# Nanobody substitutions against RNA polymerase subunit Rpo11

The target is DNA-directed RNA polymerase subunit Rpo11 from a Nitrososphaeria archaeon.

Target sequence: MKLNVVKERDDYIELIIKDEDQSVLDALSEVLQKMQGVEYAGHALLHPLTGEIRLIVKTKSQEIKAREALLKALEELADITDKLKSYIEAL

Starting nanobody binder, numbered sequentially along the chain: QVQLQESGGGLVQAGGSLRLSCAASGTISIINYMGWYRQAPGKERELVAGIEDDGSTKYADSVKGRFTISRDNAKNTVYLQMNSLKPEDTAVYYCAVLGFDRSRRYSLKAYWGQGTQVTVSS

Co-folded model of the target and the binder:
Amino acid sequence: MKLNVVKERDDYIELIIKDEDQSVLDALSEVLQKMQGVEYAGHALLHPLTGEIRLIVKTKSQEIKAREALLKALEELADITDKLKSYIEAL
Amino acid sequence: QVQLQESGGGLVQAGGSLRLSCAASGTISIINYMGWYRQAPGKERELVAGIEDDGSTKYADSVKGRFTISRDNAKNTVYLQMNSLKPEDTAVYYCAVLGFDRSRRYSLKAYWGQGTQVTVSS
Repeated sequence: MKLNVVKERDDYIELIIKDEDQSVLDALSEVLQKMQGVEYAGHALLHPLTGEIRLIVKTKSQEIKAREALLKALEELADITDKLKSYIEAL
Repeated sequence: QVQLQESGGGLVQAGGSLRLSCAASGTISIINYMGWYRQAPGKERELVAGIEDDGSTKYADSVKGRFTISRDNAKNTVYLQMNSLKPEDTAVYYCAVLGFDRSRRYSLKAYWGQGTQVTVSS
């Protein structure tokens, strides 16, 4: 995975991500879109041959900063996977 | 729904100029990136030029100094001024737009035009 920051400010972050599966970013985008304080968020494959995916998060900075929203969403995904692992272990 | 309308292609002699334009319309609300790509017969689609919403640009080495990308944010339109055209510039040119579509709960998507033919004769 390779990551470049296109633009960042308190209420906005835009990244270019390479060498990552869109399905991982689908889950991240879903969490972000449901998060309190996030105005819009999404990811898209721009150029199929380069595999460049753009990830964009815009927030209401008075509620949450864009970088904080992204980190919080990543933590929530980690918690979801931990929950599933624990459930499987208890079978 | 989002529509892209490309125009400005055609047949031109080497050394000539063309200006391509591509207008995005419909439910698109925020356009983060616009670009021009081209595909010659038997070749892969390649970046020609791209422009971000803040005006920063990127060009393929083969077109630097000859082509200029610009955008008009009020019209949601991107332009490609192509000067000093060469036969090797012959290709189908595609407009690409990255933006949020308000009809899809502000989902980010990449939109592609149908392409416009540019043919440069020697």

Every structure here is a prediction, and every outcome is computed from those structures rather than measured.

## F100Y

What does F100Y, in the binder's CDR3, do to the starting design?

Result: Predicted affinity is lower. F100 lies against target Y40, A41, G42 and I56, while the tyrosine variant cannot be placed reliably. The added hydroxyl may be hard to accommodate on this largely nonpolar patch.

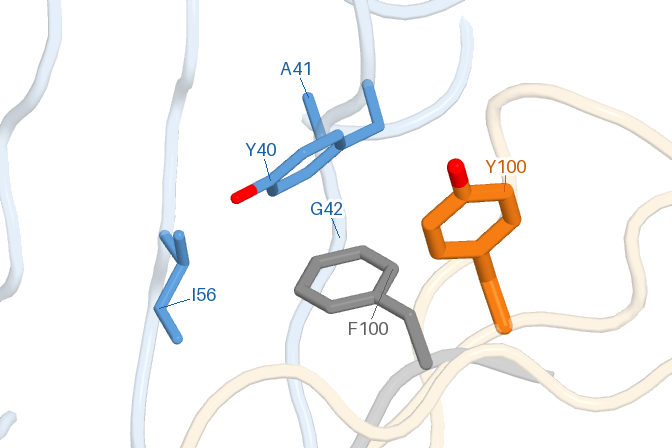
F100Y beside target Y40, A41, G42 and I56, with the old side chain gray, the new one orange and target residues blue. Each close-up shows one of several predicted models, with close polar atoms joined by dashes; the text counts only contacts that most of the models share.

## D53Y + K109R + A110L

How does the starting design respond to D53Y in CDR2 with K109R and A110L in CDR3?

Result: The prediction is essentially unchanged, and the variant is not kept. Binder position 53 gives up its salt bridge to target K7. R109 only grazes target A44, as lysine does, and L110 retains alanine's contact with target L46. Binder N32 gains hydrogen bonds to target E14 and R54, so gains and losses may cancel.

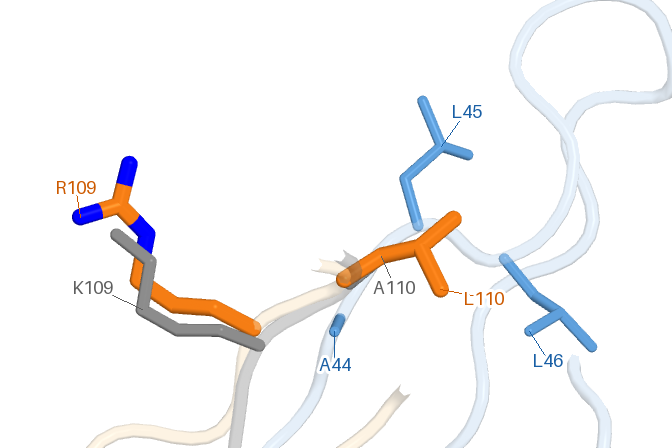
A110L and K109R near target A44, L45 and L46.

## Y33K + L98Q + A110D

What follows from Y33K in CDR1 together with L98Q and A110D in CDR3?

Result: This variant comes out far behind in the prediction. In the starting binder, Y33 touches target L46 and R54, L98 touches R54, and A110 touches L46. The variant has no dependable binding position. Charged and polar groups probably make poor replacements around an exposed leucine.

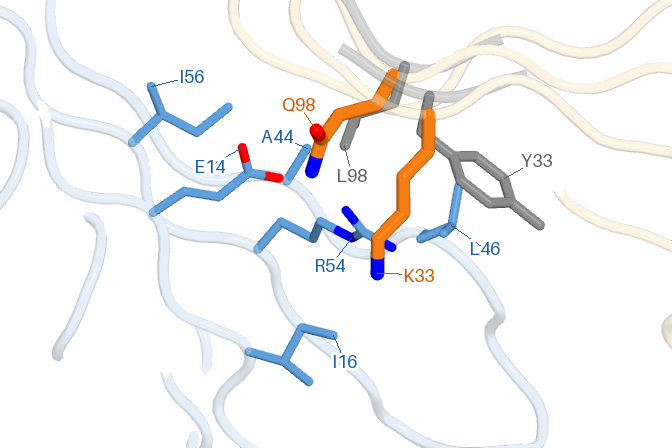
L98Q and Y33K laid onto the earlier design's pose, near target E14, A44, L46, R54 and I56.

## Y33P + F100L + K109R

How does Y33P + F100L + K109R compare with the starting design?

Result: The combination is computed to be strongly unfavorable. It removes the binder's rings from target L46 and from the patch around target Y40, and no clear docking emerges. Proline also restricts the backbone and could distort CDR1, although its effect is not isolated.

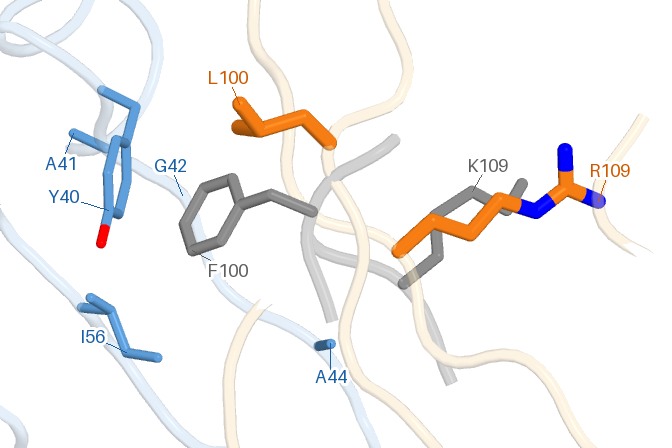
F100L and K109R near target Y40, A41, G42, A44 and I56.

## L98F

What happens when L98F puts a ring at the base of the starting design's CDR3?

Result: The variant comes out behind in the prediction. Binder L98 rests against target R54, but with phenylalanine the model cannot settle on a complex. The ring may not fit among its present neighbors.

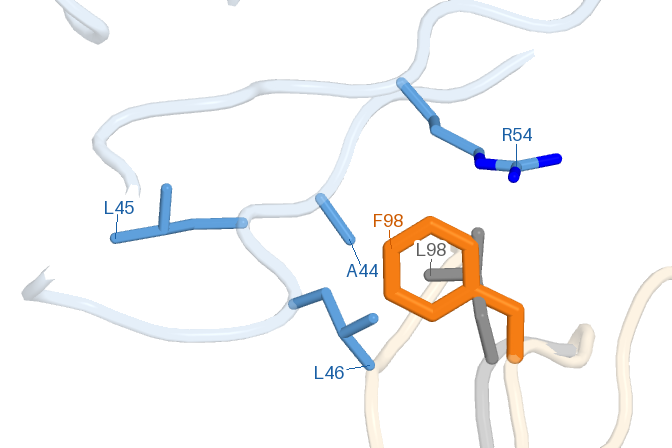
L98F near target A44, L45, L46 and R54.

## Y33F + L108A + A110L

What is the effect of Y33F in CDR1 with L108A and A110L in CDR3?

Result: Predicted affinity is higher, and this becomes the best design so far. Binder F33 stays on target L46 but leaves R54, while L110 covers target A44 as well as L46.

The binder also shifts. L108 lies across target G42, H43, A44 and I56, whereas A108 sits at target A41 and forms a backbone-to-backbone hydrogen bond with it. A smaller side chain plausibly lets CDR3 approach this strand, though no substitution can be credited alone.

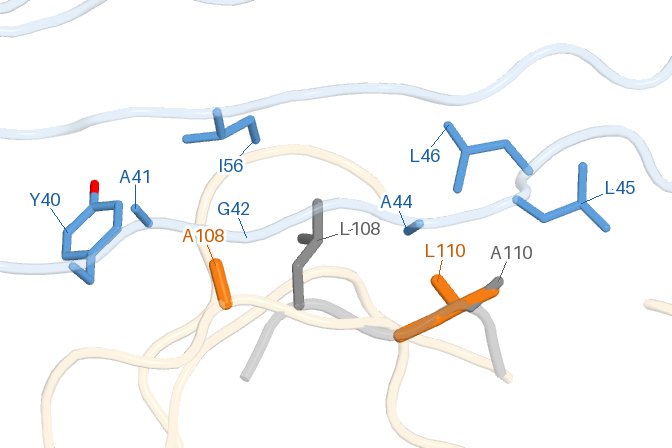
L108A and A110L near target Y40, A41, G42, A44, L46 and I56.

## A108Y

How does this new design fare with A108Y?

Result: Predicted affinity is much lower. Binder Y108 covers target G42, H43, A44 and I56, as the original leucine does, and the binder shifts and loses the backbone bond from 108 to target A41. That bond appears to matter more than extra side-chain coverage.

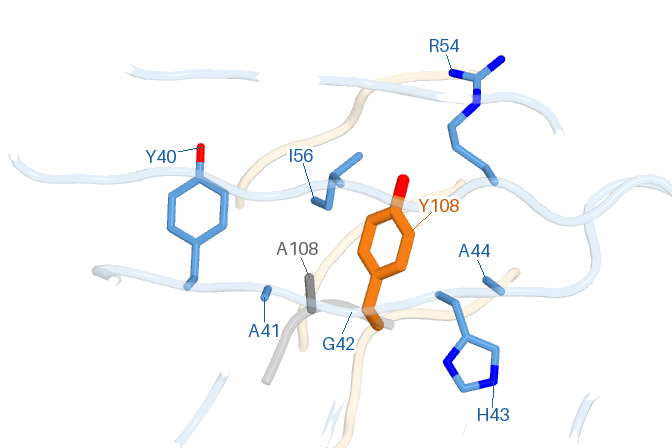
A108Y near target Y40, A41, G42, H43, A44 and I56.

## E52S + F100L + Y106R

What comes of E52S in CDR2 plus F100L and Y106R in CDR3?

Result: The set is computed to be unfavorable. Serine loses binder E52's salt bridge to target R54, while L100 still touches target Y40. Binder R106 trades tyrosine's contacts with target Q33 and E39 for hydrogen bonds to the backbone of target Q33, M35 and V38. These may not repay the lost charge pair.

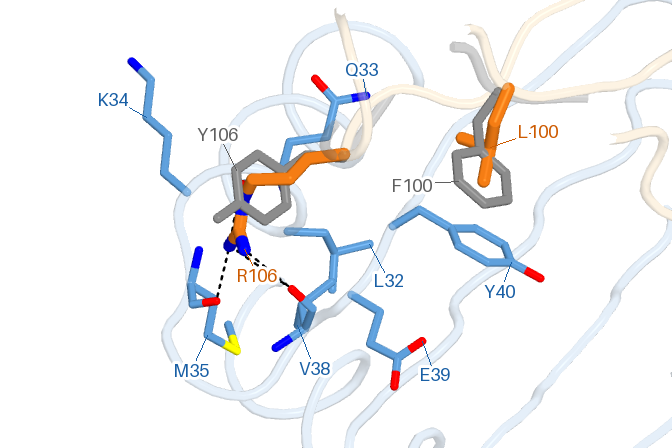
Y106R and F100L near target Q33, M35, V38, E39 and Y40.

## Y106H

What does Y106H do on its own?

Result: It comes out ahead in the prediction and is carried forward. Like tyrosine, binder H106 touches target E39 and pairs its backbone with target A41. It leaves target Q33 but adds a hydrogen bond to the E39 backbone, which the compact polar ring seems well placed to reach. Binder K58 also meets target H47.

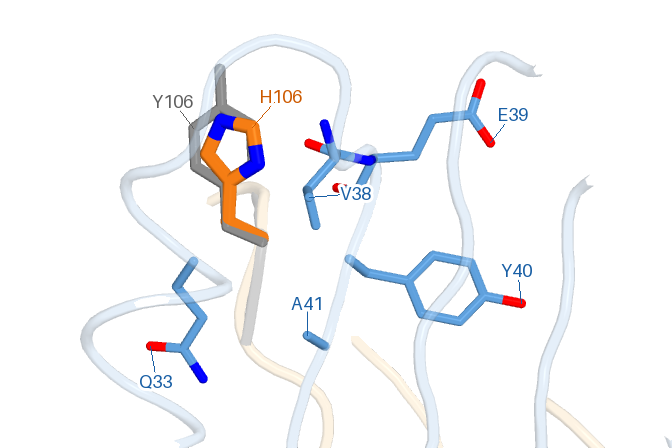
Y106H near target Q33, V38, E39, Y40 and A41.

## S107T + A108L + L110M

How does the best design so far, now carrying H106, respond to S107T + A108L + L110M in CDR3?

Result: Predicted affinity is lower. The binder shifts, and L108 lies over target G42, H43, A44 and I56 without the backbone bond to A41. Binder T107 loses serine's faint contacts, and M110 keeps target L46 but not A44. Losing the backbone pairing is a likely contributor.

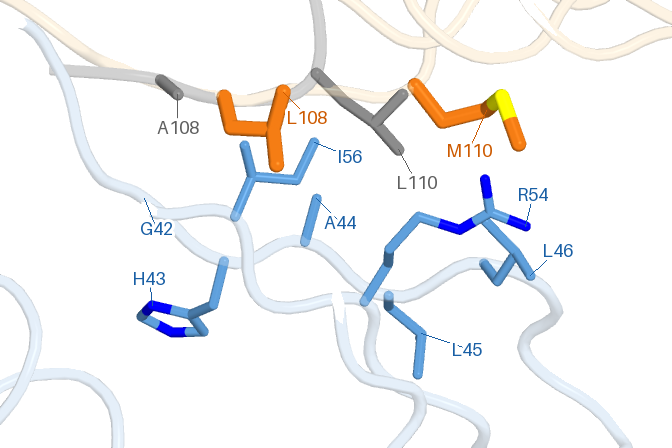
A108L and L110M near target G42, H43, A44, L46 and I56.

## F100I + A108W + L110I

Where does F100I + A108W + L110I leave the design?

Result: It comes out far behind in the prediction. The binder residues replaced contact target Y40, A41, A44 and L46, and the variant's placement is uncertain. Tryptophan may be too bulky where alanine sits close to the strand, but either isoleucine could contribute.

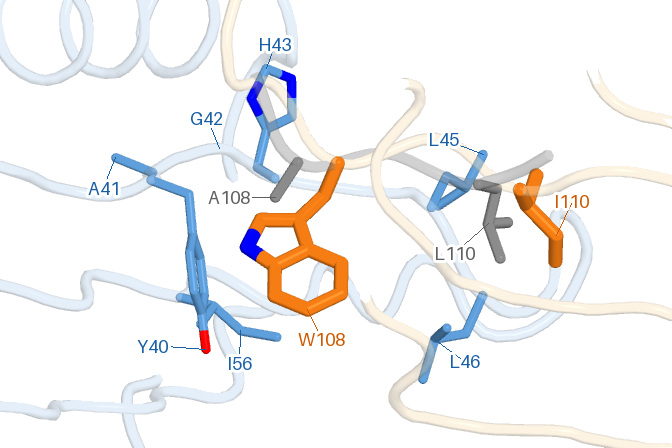
A108W and L110I near target Y40, A41, G42, H43, L46 and I56.

## E52K + A108V + L110Y

What about E52K in CDR2 with A108V and L110Y in CDR3?

Result: The variant is computed to be strongly unfavorable. No trustworthy complex emerges, so its contacts are unknown. Lysine reverses the binder charge that pairs with target R54, making repulsion plausible, while valine and tyrosine add bulk at positions facing target A41, A44 and L46.

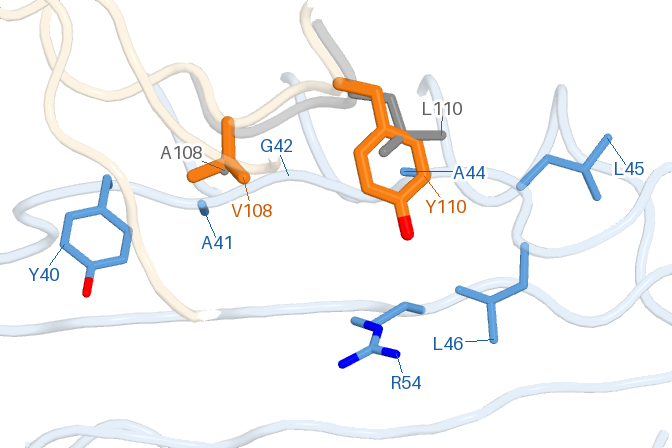
A108V and L110Y near target Y40, A41, A44, L46 and R54.

## S107M

How does S107M alone affect the best design so far?

Result: Predicted affinity is lower. Binder S107 only brushes target Q33 and A41, whereas methionine lies against Q33. The contacts do not explain the decline.

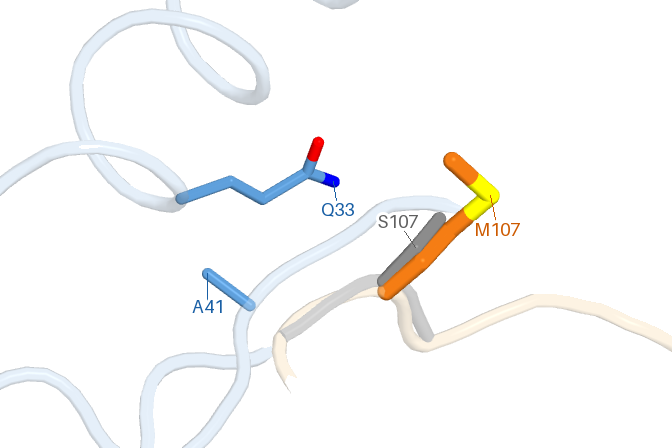
S107M beside target Q33 and A41.

## A108L

What happens when A108L alone restores the original leucine?

Result: The substitution is computed to be unfavorable. Binder L108 returns to target G42, H43, A44 and I56, and the binder shifts, losing the backbone bond from 108 to target A41 and contacts with target H47. In this version of CDR3, leucine seems incompatible with that close backbone approach.

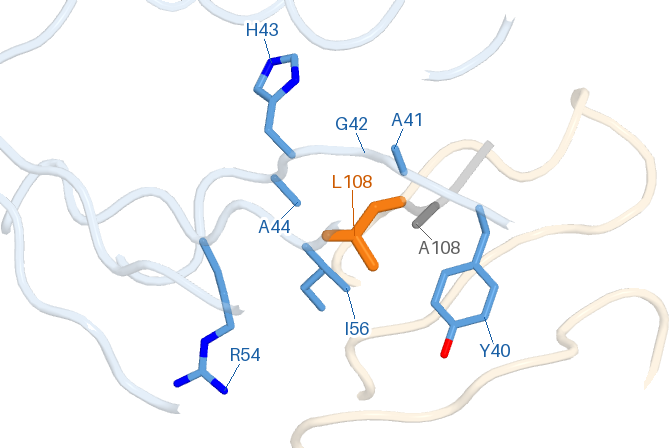
A108L near target Y40, A41, G42, H43, A44 and I56.

## F100V + S107T + A108L

How does A108L fare alongside F100V and S107T?

Result: This variant comes out ahead in the prediction and becomes the best design so far. Binder L108 now keeps the backbone bond to target A41 while touching Y40, G42 and I56. Binder V100 stays against target Y40, and T107 meets target Q33.

The earlier variant with T107 and L108 retains F100 and lacks that bond, which suggests that valine makes room for leucine. It also carries M110, however, so valine's role is not isolated.

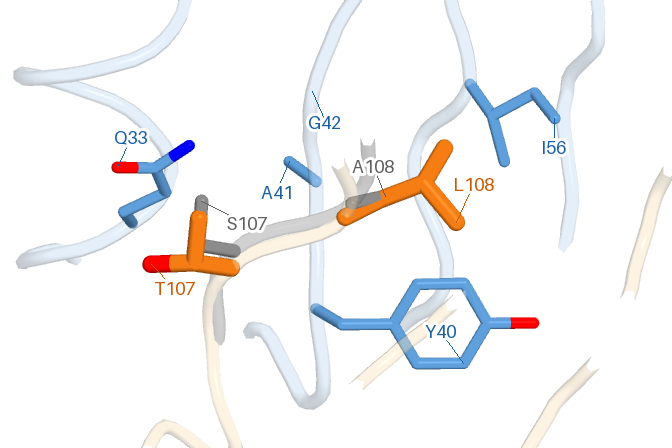
A108L and S107T near target Q33, Y40, A41, G42 and I56.

## F33K + H106L + T107H

What does F33K in CDR1, with H106L and T107H in CDR3, do to this design?

Result: Predicted affinity is much lower. Binder K33 still touches target L46 and forms a salt bridge with E14, but it sits near positively charged R54, and binder E52 loses its salt bridge to that arginine. Leucine at 106 cannot make histidine's hydrogen bonds to the backbone of target V38 and E39. These losses probably outweigh the gains, which include a hydrogen bond from binder H107 to target Q33.

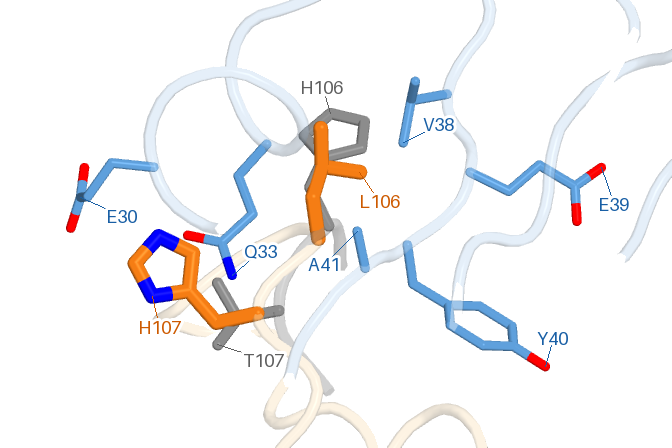
H106L and T107H near target Q33, V38, E39, Y40 and A41.

## I30F + L108A + L110I

What is the outcome of I30F in CDR1 with L108A and L110I in CDR3?

Result: The variant comes out behind in the prediction. Binder F30 touches target Y40, as isoleucine does. A108 keeps the backbone bond to target A41 and contact with I56 but gives up Y40 and G42, and I110 loses target L46. With valine at 100, alanine may leave the interface underfilled.

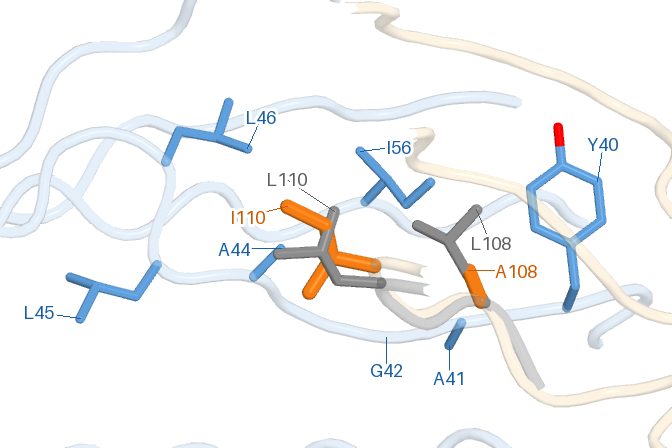
L108A and L110I near target Y40, A41, G42, A44, L46 and I56.

## L98F

What does L98F do in the design carrying V100, T107 and L108?

Result: The substitution is computed to be favorable and is kept. Here binder L98 touches only target A44, while phenylalanine spans H43, A44, L46 and R54. The same substitution is unfavorable in the starting design, so the shifted binder and altered neighbors probably give the ring a space to fill.

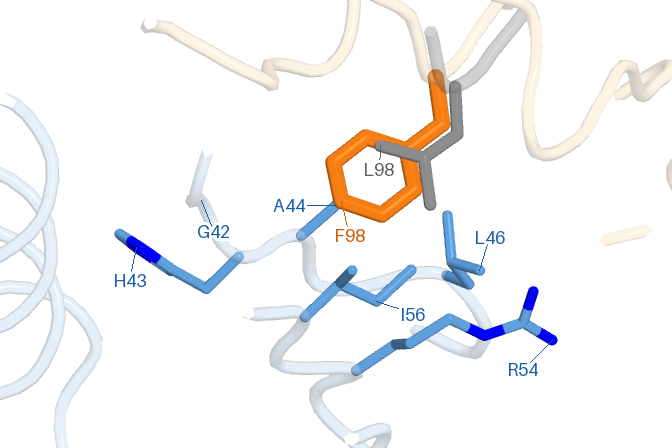
L98F near target G42, H43, A44, L46, R54 and I56.

## The resulting design

The best design overall carries Y33F + L98F + F100V + Y106H + S107T + A110L, with its original leucine restored at 108. Its interface is modelled with confidence, and its predicted affinity is much higher than that of the starting design.

Final sequence: QVQLQESGGGLVQAGGSLRLSCAASGTISIINFMGWYRQAPGKERELVAGIEDDGSTKYADSVKGRFTISRDNAKNTVYLQMNSLKPEDTAVYYCAVFGVDRSRRHTLKLYWGQGTQVTVSS

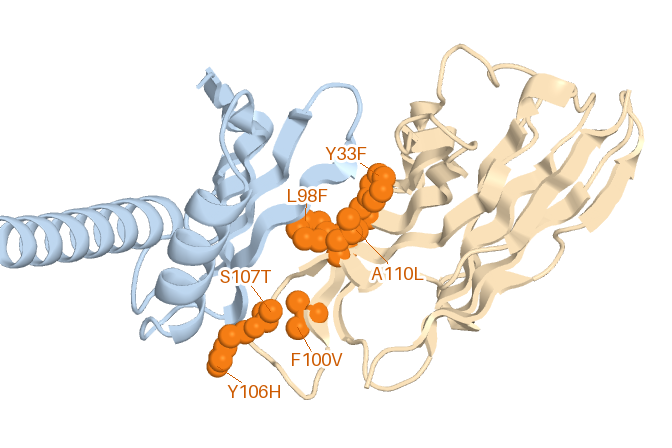
The whole final complex, with the target pale blue, the binder pale orange and side chains that differ from the start as orange spheres.

## What does this target want from a binder?

The predictions favor a CDR3 that pairs its backbone with target A41 through binder positions 106 and 108. Histidine suits 106, where it also hydrogen bonds to the backbone of target V38 and E39, and threonine at 107 meets target Q33. Positions 100 and 108 appear to share space near target Y40: alanine is favored at 108 alongside F100, and leucine alongside V100 and T107.

They also favor nonpolar cover over target A44 and L46, supplied by binder F33, L110 and, once the surrounding loop suits it, F98. Binder I30 rests on target Y40, and framework residues Y37, E44, E46 and L47 extend the contact along target L46 to L49. Target R54 is met by an acid, binder E52, and a hydrogen bond from binder N32.

The predictions argue against tyrosine at binder positions 100 or 108 and methionine at 107 in the designs where they are tried. With less certainty, because these substitutions come in groups, they disfavor lysine at 33 or 52, near target R54, and polar or charged replacements around target L46. Added bulk is favored only where it fills space without displacing the backbone pairing.